# Mutations in a minibinder against a fungal NAD(P)-binding domain

The starting design is a 63-residue minibinder that lays two helices and a C-terminal tail against an NAD(P)-binding domain-containing protein from leotiomyceta. Every structure and binding outcome here is a computed prediction, not a laboratory measurement.

Target sequence: MKVLLLGVTGNVGSRLLPALIAHKHQIVGYVRSPNKLSAQVKSNLDSIVVGSATDSAAIKAAILIHNCDAVVNAAGVAAKTPFHSAGDFPAIFAAVVKAATEAGRERKAPIRCWLMSGFGILDHPKKPHLFVDYIPLFPTHKPNYQLIKSYAADDLAWSLFCANELIPKYDTPQYPAPADCSANNLVVQADSPPAWSNKFCKIPLIGGYLNVMAQAQEYFAVLENIVDMIAADLEKGLNSEYVGKRVGVKEKSKFQ

Starting binder sequence: GKFDPEAYRQASKSFFQGMIDKLIAIAEEAKASGIYSPELADEVLALLEKIKAHDPNPPHKGE

Structure prediction before any mutation:
Amino acid sequence: MKVLLLGVTGNVGSRLLPALIAHKHQIVGYVRSPNKLSAQVKSNLDSIVVGSATDSAAIKAAILIHNCDAVVNAAGVAAKTPFHSAGDFPAIFAAVVKAATEAGRERKAPIRCWLMSGFGILDHPKKPHLFVDYIPLFPTHKPNYQLIKSYAADDLAWSLFCANELIPKYDTPQYPAPADCSANNLVVQADSPPAWSNKFCKIPLIGGYLNVMAQAQEYFAVLENIVDMIAADLEKGLNSEYVGKRVGVKEKSKFQ
Amino acid sequence: GKFDPEAYRQASKSFFQGMIDKLIAIAEEAKASGIYSPELADEVLALLEKIKAHDPNPPHKGE
Repeated sequence: MKVLLLGVTGNVGSRLLPALIAHKHQIVGYVRSPNKLSAQVKSNLDSIVVGSATDSAAIKAAILIHNCDAVVNAAGVAAKTPFHSAGDFPAIFAAVVKAATEAGRERKAPIRCWLMSGFGILDHPKKPHLFVDYIPLFPTHKPNYQLIKSYAADDLAWSLFCANELIPKYDTPQYPAPADCSANNLVVQADSPPAWSNKFCKIPLIGGYLNVMAQAQEYFAVLENIVDMIAADLEKGLNSEYVGKRVGVKEKSKFQ
Repeated sequence: GKFDPEAYRQASKSFFQGMIDKLIAIAEEAKASGIYSPELADEVLALLEKIKAHDPNPPHKGE
């Protein structure tokens, strides 16, 4: 696909770029500060568009002018606390959703869109609520989910990547994408975490809280595996099974 | 002001440890009152101490 990538200089975005190249996508970089781009990064971008990630009109124009059929938003995910949103992340999320939706309507075909989100908005497998209802950390992700979940596939072909912590295997982005990091290292599941255990739920008084806290630690994931999964899914375009889904993962090495 | 990644990491760590300490206090009270058997209380407290020892928000490279 032809992909508009936001956040290319960030931790996630800088690993997305080599993964997208490995899967033969063409990448348009949408950046605030092009002088921060290394020669390596510039050589791997089909085009560079300069603009603010909160400027929905500029993002929409970039999609349409460059004939992008996909958007990947990794902008604004670097800064966080458990209790407070990280800077511009909600405004960036809303701007991208609006831009991609309007661009899809104008070109009469929905944009395929991956957006970074958080583990807390996955469904608890055994209870009728989200994990964030147990531990209300990273409060930005729930309103972002409320915003986007009303969009039908004809309006926006969205997927939310719902990770706990993403840990890079390599200290710097690798070109080419590392052969030992692949979607094949992951179990991937829509809307709820794969292989969730309720092992501690029956402990009286605190079992529900204890179980969520203990099990969520099993969902730290390798960043380079995650970005390969997104890049591979984009090859499916609008036929992806994850259109309109929250997407959780578990490292296969943690199935022990 | 200016974003300080280490200040945010320390606040996050302190909150998680405070939440875990509250759960430890509940488990100790449940042991003392007999709601937990001594065996269950030891298992629950050991698990909570293991969770408390884990850094839920470790430093990010390239932040």

Early in the binder's first helix, Tyr8, Ser12 and Phe15 meet the target loop at Thr81 to Phe83. The rest of that helix, the connecting loop and the second helix gather around a largely hydrophobic target stretch from Phe200 to Ala214, where binder Tyr36 hydrogen bonds to the backbone of target Pro204. The tail reaches target Ala78, Lys80 and Glu165.

Each variant is compared with the baseline, the best design so far. All mutations are in the binder.

## Aspartate in place of Leu23

Aspartate in place of Leu23, in the first helix, is predicted to be neutral and is not kept. Leucine rests on target Ile206, whereas aspartate, in a shifted pose, touches and hydrogen bonds to target Tyr209. The new bond may offset the lost hydrophobic contact.

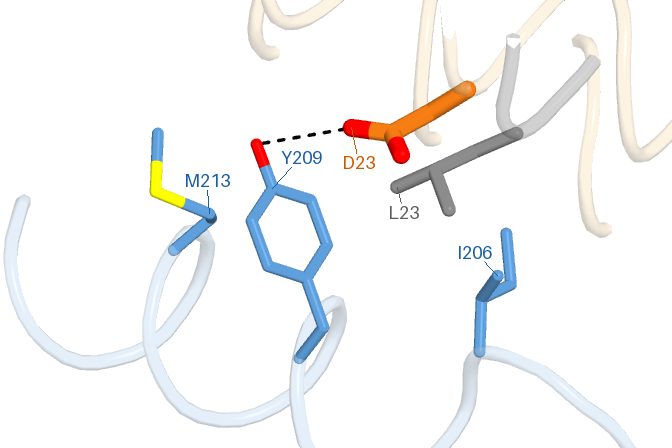
Aspartate (orange) in place of Leu23 (gray), with target Ile206, Tyr209 and Met213 in blue. The close-ups each come from a single predicted structure, whose polar contacts are dashed; the text goes by what most predictions agree on, which may be fewer bonds.

## Tryptophan in place of Leu40

With tryptophan in place of Leu40, in the second helix, predicted affinity decreases. Leucine lies against target Ile203, but the variant cannot be placed reliably. The indole may be too bulky here, and leucine stays.

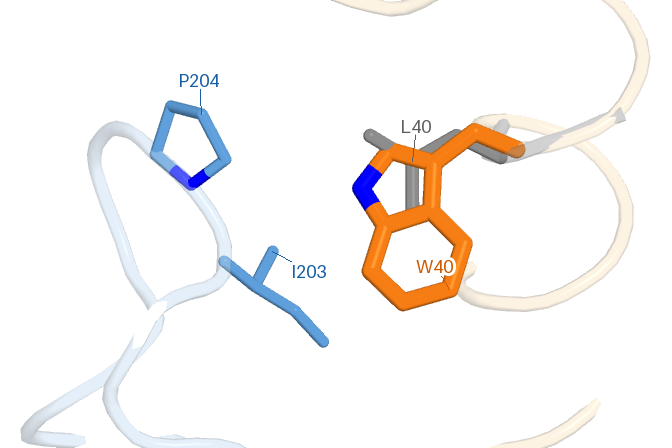
Tryptophan in place of Leu40, overlaid on the baseline pose beside target Ile203 and Pro204.

## Leucine in place of Tyr36, arginine in place of Ile51

The variant with leucine in place of Tyr36 and arginine in place of Ile51 ranks lower and is set aside. Its pose is uncertain. Leucine cannot supply tyrosine's hydrogen bond to target Pro204, and arginine brings charge where isoleucine met target Ala214, so either could be responsible.

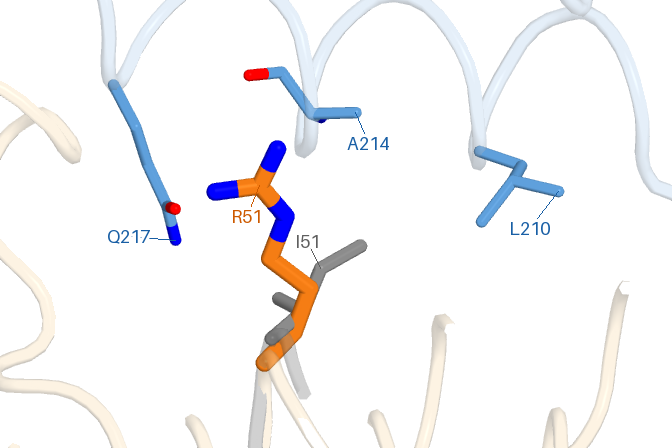
Arginine in place of Ile51, overlaid on the baseline pose near target Leu210, Ala214 and Gln217.

## Methionine in place of Leu23, phenylalanine in place of Leu47, tryptophan in place of Leu48

Methionine, phenylalanine and tryptophan in place of Leu23, Leu47 and Leu48, respectively, are predicted to diminish binding. The leucines cover target Ile206, Phe200 and Leu210, and no dependable arrangement emerges for their replacements. Crowding is a plausible cause. The baseline stands.

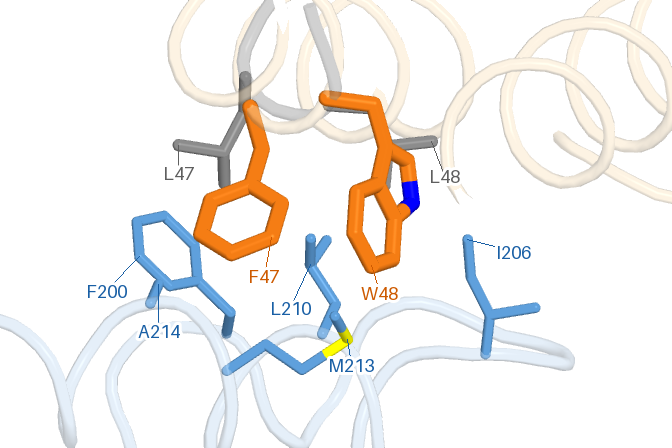
Phenylalanine and tryptophan in place of Leu47 and Leu48, overlaid on the baseline pose near target Phe200 and Leu210.

## Glutamate in place of Leu47, isoleucine in place of Glu63

Glutamate in place of Leu47 with isoleucine in place of Glu63 is predicted to boost binding, and both enter the baseline. Glutamate keeps leucine's contacts with target Phe200 and Leu210, presumably through its methylene groups. The terminal residue leaves target Ala78 and only grazes Asn11, Val12 and Leu166. The pose shifts, but these contacts do not clearly explain the gain.

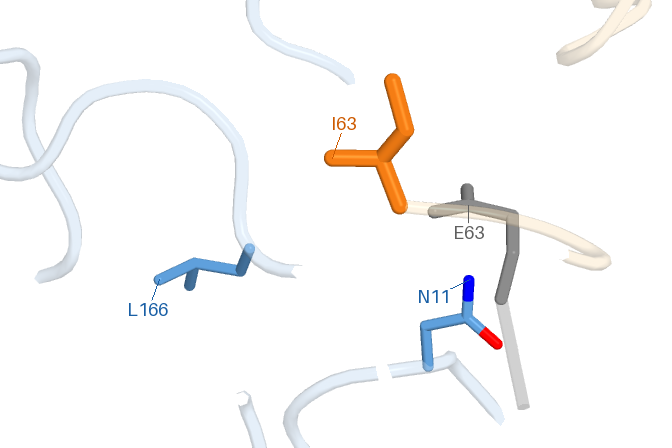
Isoleucine in place of Glu63 near target Asn11 and Leu166, with the old binder overlaid on the new pose.

## Phenylalanine in place of Tyr8

Phenylalanine in place of Tyr8 leaves predicted affinity essentially unchanged, so tyrosine stays. Both rings sit against target Ala79, Lys80, Thr81 and Phe138, suggesting that the hydroxyl contributes little.

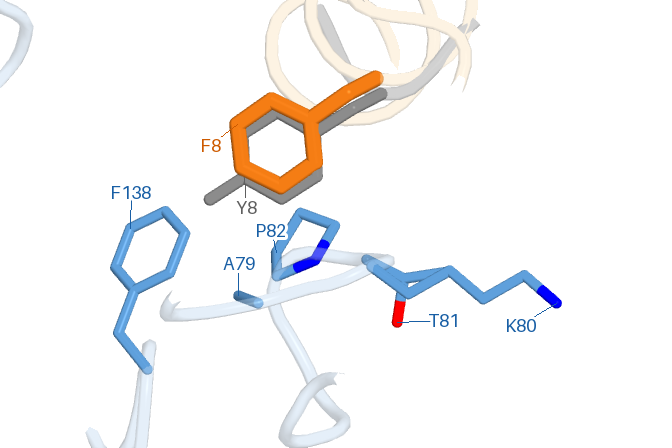
Phenylalanine in place of Tyr8, beside target Ala79 to Pro82 and Phe138.

## Phenylalanine in place of Ile26

Phenylalanine in place of Ile26 is predicted to be strongly deleterious and is discarded. From the first helix, isoleucine meets target Leu205 and Ile206, while the variant has no well-defined placement. Both side chains are hydrophobic, so size and shape probably matter here.

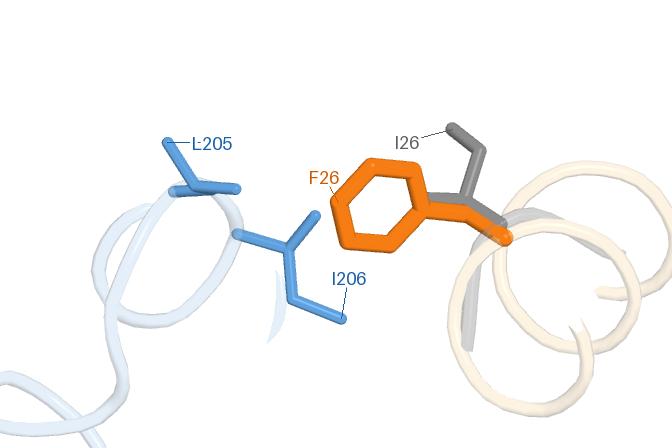
Phenylalanine in place of Ile26, with target Leu205 and Ile206.

## Aspartate in place of Leu40, serine in place of Ile63

Predicted affinity decreases with aspartate in place of Leu40 and serine in place of Ile63, and neither is kept. Aspartate still lies on target Ile203, probably a poor partner for a carboxylate, and serine loses isoleucine's faint contacts. The shifted pose gains a salt bridge from binder Glu43 to target Lys199, apparently too little to compensate.

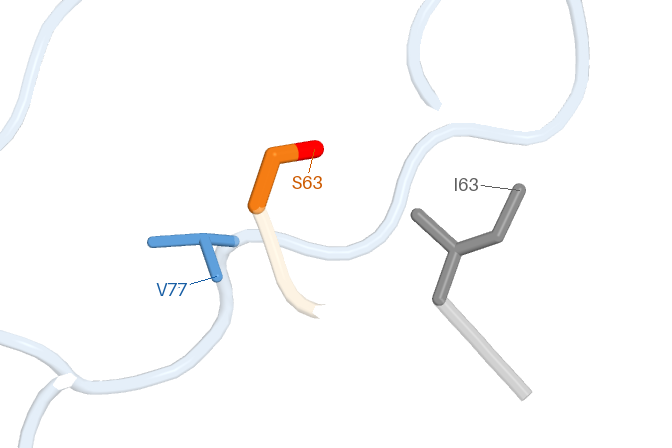
Serine in place of Ile63 near target Val77, with the old binder overlaid on the new pose.

## Leucine in place of Tyr36, threonine in place of His54, valine in place of Asn57

Leucine, threonine and valine in place of Tyr36, His54 and Asn57 give a variant that ranks far lower and is dropped. In the baseline, these loop residues respectively engage target Ile203 to Leu205, contact target Gln217 and brush target Phe220. The variant's pose is unresolved. Losing tyrosine's hydrogen bond is again a possible cause, though it is not isolated.

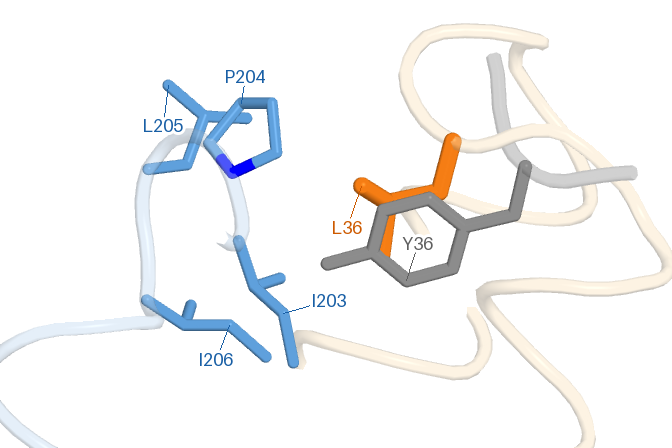
Leucine in place of Tyr36, with target Ile203 to Ile206.

## Phenylalanine in place of Lys61

Phenylalanine in place of Lys61, in the tail, is predicted to be beneficial and joins the baseline. This position trades a backbone hydrogen bond to target Asn11 for a glancing contact with target Val12. The gain may be indirect: as the pose shifts, binder His54 and the backbone of binder Asn57 form hydrogen bonds to target Glu165.

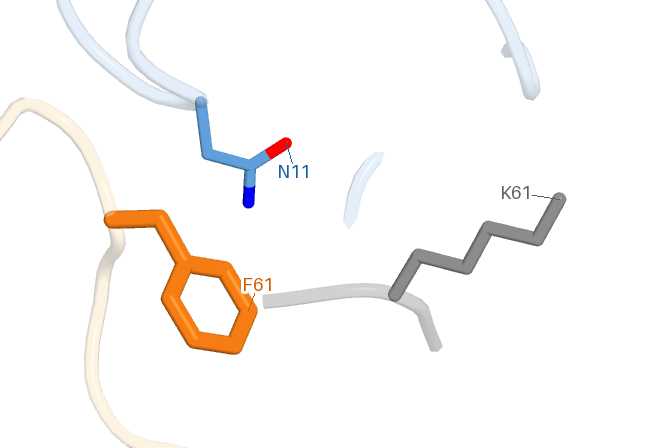
Phenylalanine in place of Lys61 near target Asn11, with the old binder overlaid on the new pose.

## Tryptophan in place of Glu47

Tryptophan in place of Glu47 is predicted to diminish binding, so glutamate remains. The indole retains target Phe200 and Ala214 but loses Leu210, and binder Ile51 loses its packing and backbone hydrogen bond with target Gln217. A large ring may keep the second helix from seating closely.

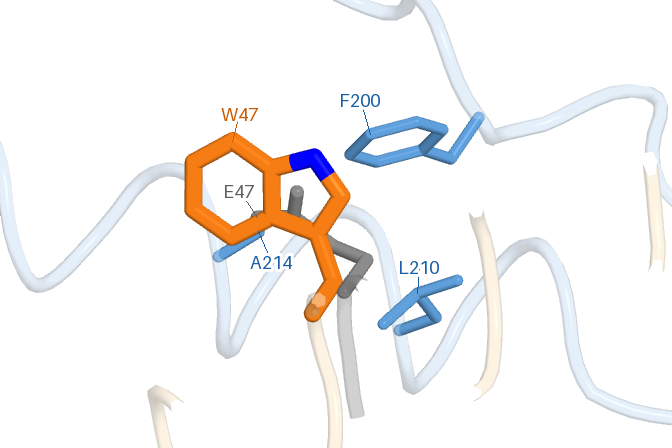
Tryptophan in place of Glu47, with target Phe200, Leu210 and Ala214.

## Valine in place of Ser12, alanine in place of Ile20, glutamate in place of Ile63

With valine, alanine and glutamate in place of Ser12, Ile20 and Ile63, predicted affinity increases, and all three are carried forward. Valine adds target Phe138 to serine's contact with target Pro82, a sensible match for two nonpolar rings. Alanine largely withdraws from target Met213. The restored glutamate only skims the surface, giving up a backbone hydrogen bond to target Gly76 and packing with Val77, Ala78 and Phe89. Valine's added contact may help, but the three effects cannot be separated.

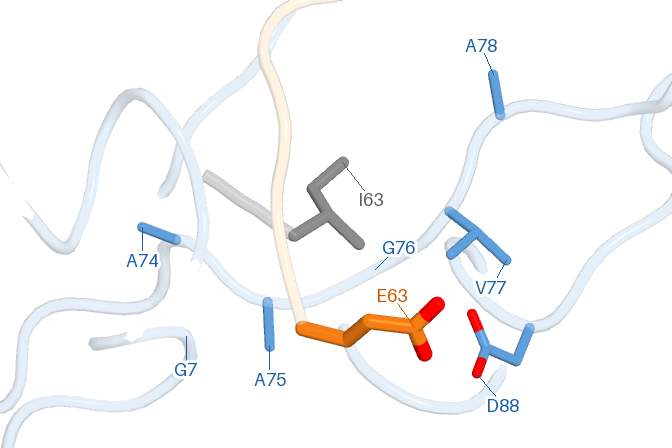
Glutamate in place of Ile63, with target Gly7, Ala74 to Ala78 and Asp88.

## Tyrosine in place of Lys2, tryptophan in place of Ala27

Tyrosine in place of Lys2 with tryptophan in place of Ala27 is predicted to diminish binding sharply, and the baseline holds. Position 2 grazes target Lys80 either way. Where alanine scarcely reached target Ile206, tryptophan covers target Ile203, Pro204 and Ile206 and hydrogen bonds to the Pro204 backbone. Binder Tyr36 loses that same bond, and both it and binder Leu40 lose target Ile203. The new contacts thus seem to displace better ones.

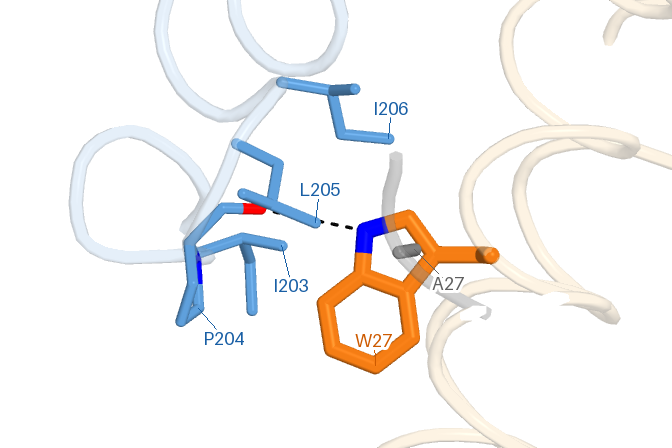
Tryptophan in place of Ala27, with target Ile203 to Ile206.

## Lysine in place of Glu47, arginine in place of Phe61, tyrosine in place of Glu63

Lysine, arginine and tyrosine in place of Glu47, Phe61 and Glu63 are together predicted to be neutral and are not adopted. Unlike the loosely held glutamate, tyrosine settles among target Val12, Ala74, Phe89, Met116 and His141, hydrogen bonding to His141 and the Ser117 backbone. However, position 61 leaves target Phe89 and Met116 for Val77, position 47 loses target Leu210, and binder His54 releases target Glu165. Gains and losses may cancel.

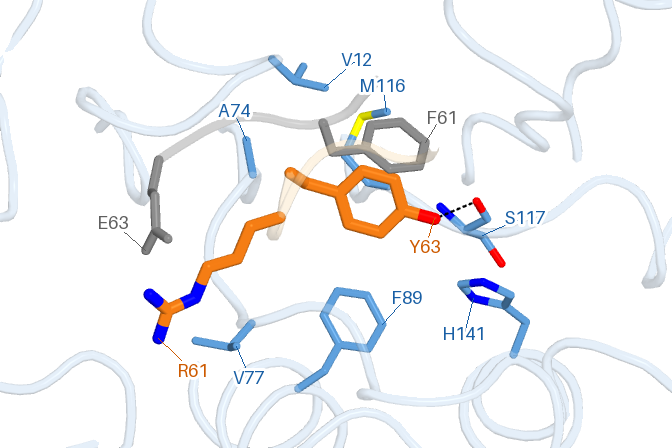
Tyrosine and arginine in place of Glu63 and Phe61 near target Val77, Phe89, Met116 and His141, with the old binder overlaid on the new pose.

## Methionine in place of His60

The variant with methionine in place of His60 ranks about level with the baseline, which keeps histidine. Histidine makes only light contacts, whereas methionine lies against target Asn11, Leu166, Pro168 and Leu223. Why this extra packing brings no advantage is unclear.

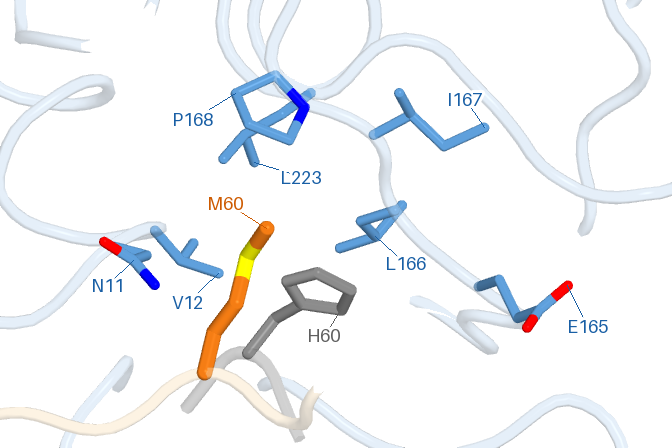
Methionine in place of His60, with target Asn11, Leu166, Pro168 and Leu223.

## Aspartate in place of Tyr8, valine in place of Tyr36, tyrosine in place of Lys50

Predicted affinity decreases steeply with aspartate, valine and tyrosine in place of Tyr8, Tyr36 and Lys50, and none is retained. Aspartate forms a salt bridge with target Lys80 but gives up Ala79, Thr81, Pro82 and Phe138. Valine has no lasting contact where tyrosine held target Ile203 and Pro204. Position 50 swaps a salt bridge with target Glu218 for a slight touch on Gln217. All three losses may contribute.

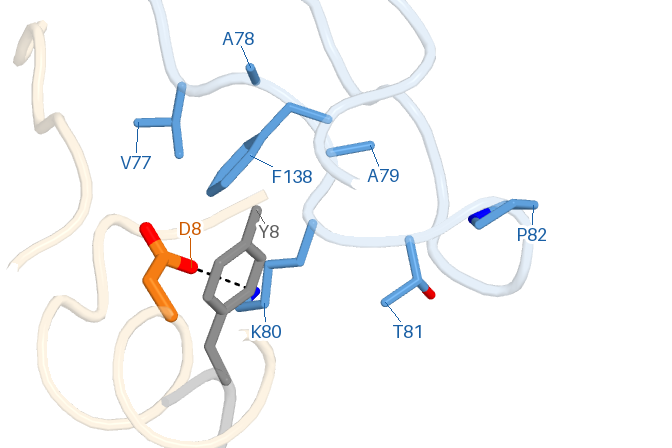
Aspartate in place of Tyr8, with target Val77 to Pro82 and Phe138.

## Methionine in place of Tyr8

Methionine in place of Tyr8 ranks higher and sets a new baseline. It meets the same target residues, Ala79 to Pro82 and Phe138. Elsewhere, binder Met19 and Leu23 reach target Tyr209, and binder Asn57 gains a backbone hydrogen bond with target Leu166. The flexible side chain may preserve nonpolar coverage while letting the binder settle.

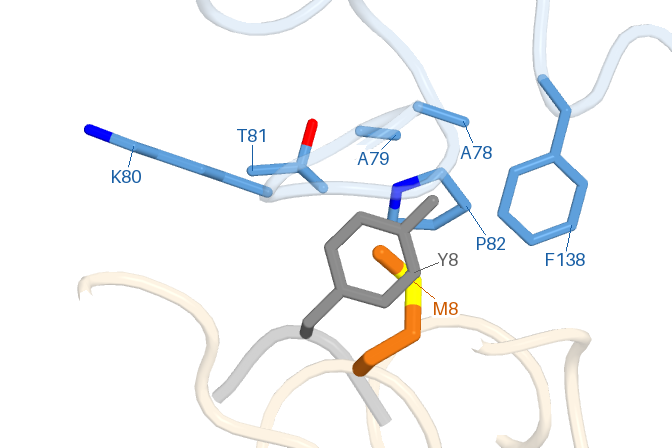
Methionine in place of Tyr8, with target Ala78 to Pro82 and Phe138.

## Asparagine in place of Lys2, isoleucine in place of Phe15, serine in place of Leu48

Asparagine, isoleucine and serine in place of Lys2, Phe15 and Leu48 are predicted to be deleterious in combination and are left out. Position 2 has no stable contact in either form. Isoleucine keeps target Phe83 and Leu137 but exchanges Pro136 for Pro82, while serine hardly reaches leucine's partner, target Leu210. Binder Ile26 and Ile35 also lose target Leu205, so reduced hydrophobic packing is a likely cause.

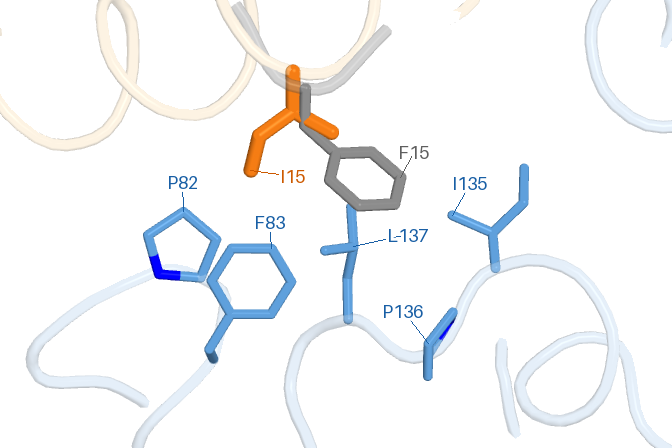
Isoleucine in place of Phe15, with target Pro82, Phe83 and Ile135 to Leu137.

## The resulting design and the target's preferences

The best design overall ranks far higher than the start and differs from it by Met8, Val12, Ala20, Glu47 and Phe61. Its interface is predicted with confidence.

Its sequence: GKFDPEAMRQAVKSFFQGMADKLIAIAEEAKASGIYSPELADEVLAELEKIKAHDPNPPHFGE

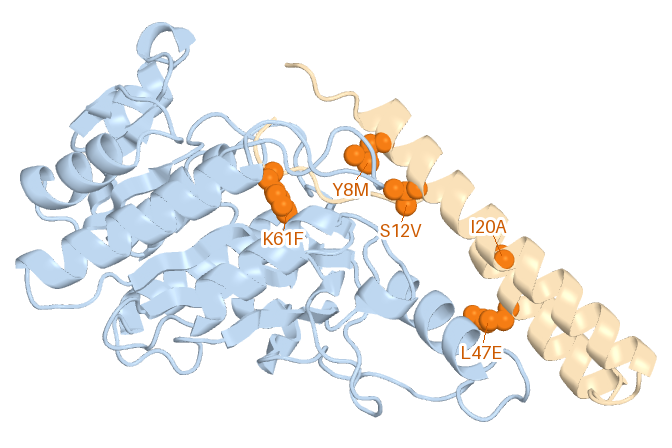
The whole final complex, with the target pale blue, the binder pale orange and side chains that differ from the start as orange spheres.

The predictions favor a closely fitted, mostly aliphatic surface around target Phe200 to Ala214, supplied by binder Leu23, Ile26, Ile35, Leu40, Val44, Leu48 and Ile51. Glutamate is accommodated at position 47. Binder Tyr36 adds a hydrogen bond to the target backbone, and every variant lacking it ranks lower, although each also carries other mutations.

Against target Ala79 to Phe83 and Ile135 to Phe138, the favored side chains are nonpolar: methionine at binder position 8, with Val12, Phe15 and Phe16 alongside. In the tail, the predictions prefer phenylalanine to lysine at position 61, where it ultimately sits among target Val12, Phe89, Met116 and Leu166, supported by hydrogen bonds from binder His54 and Asn57 to target Glu165 and Leu166.

They disfavor large aromatic replacements at binder positions 26, 40 and 47. Combined mutations also argue, less directly, against tryptophan at 27, aspartate at 8 or 40 and serine at 48. Added contacts alone do not ensure higher predicted affinity, particularly when they displace those already holding the target.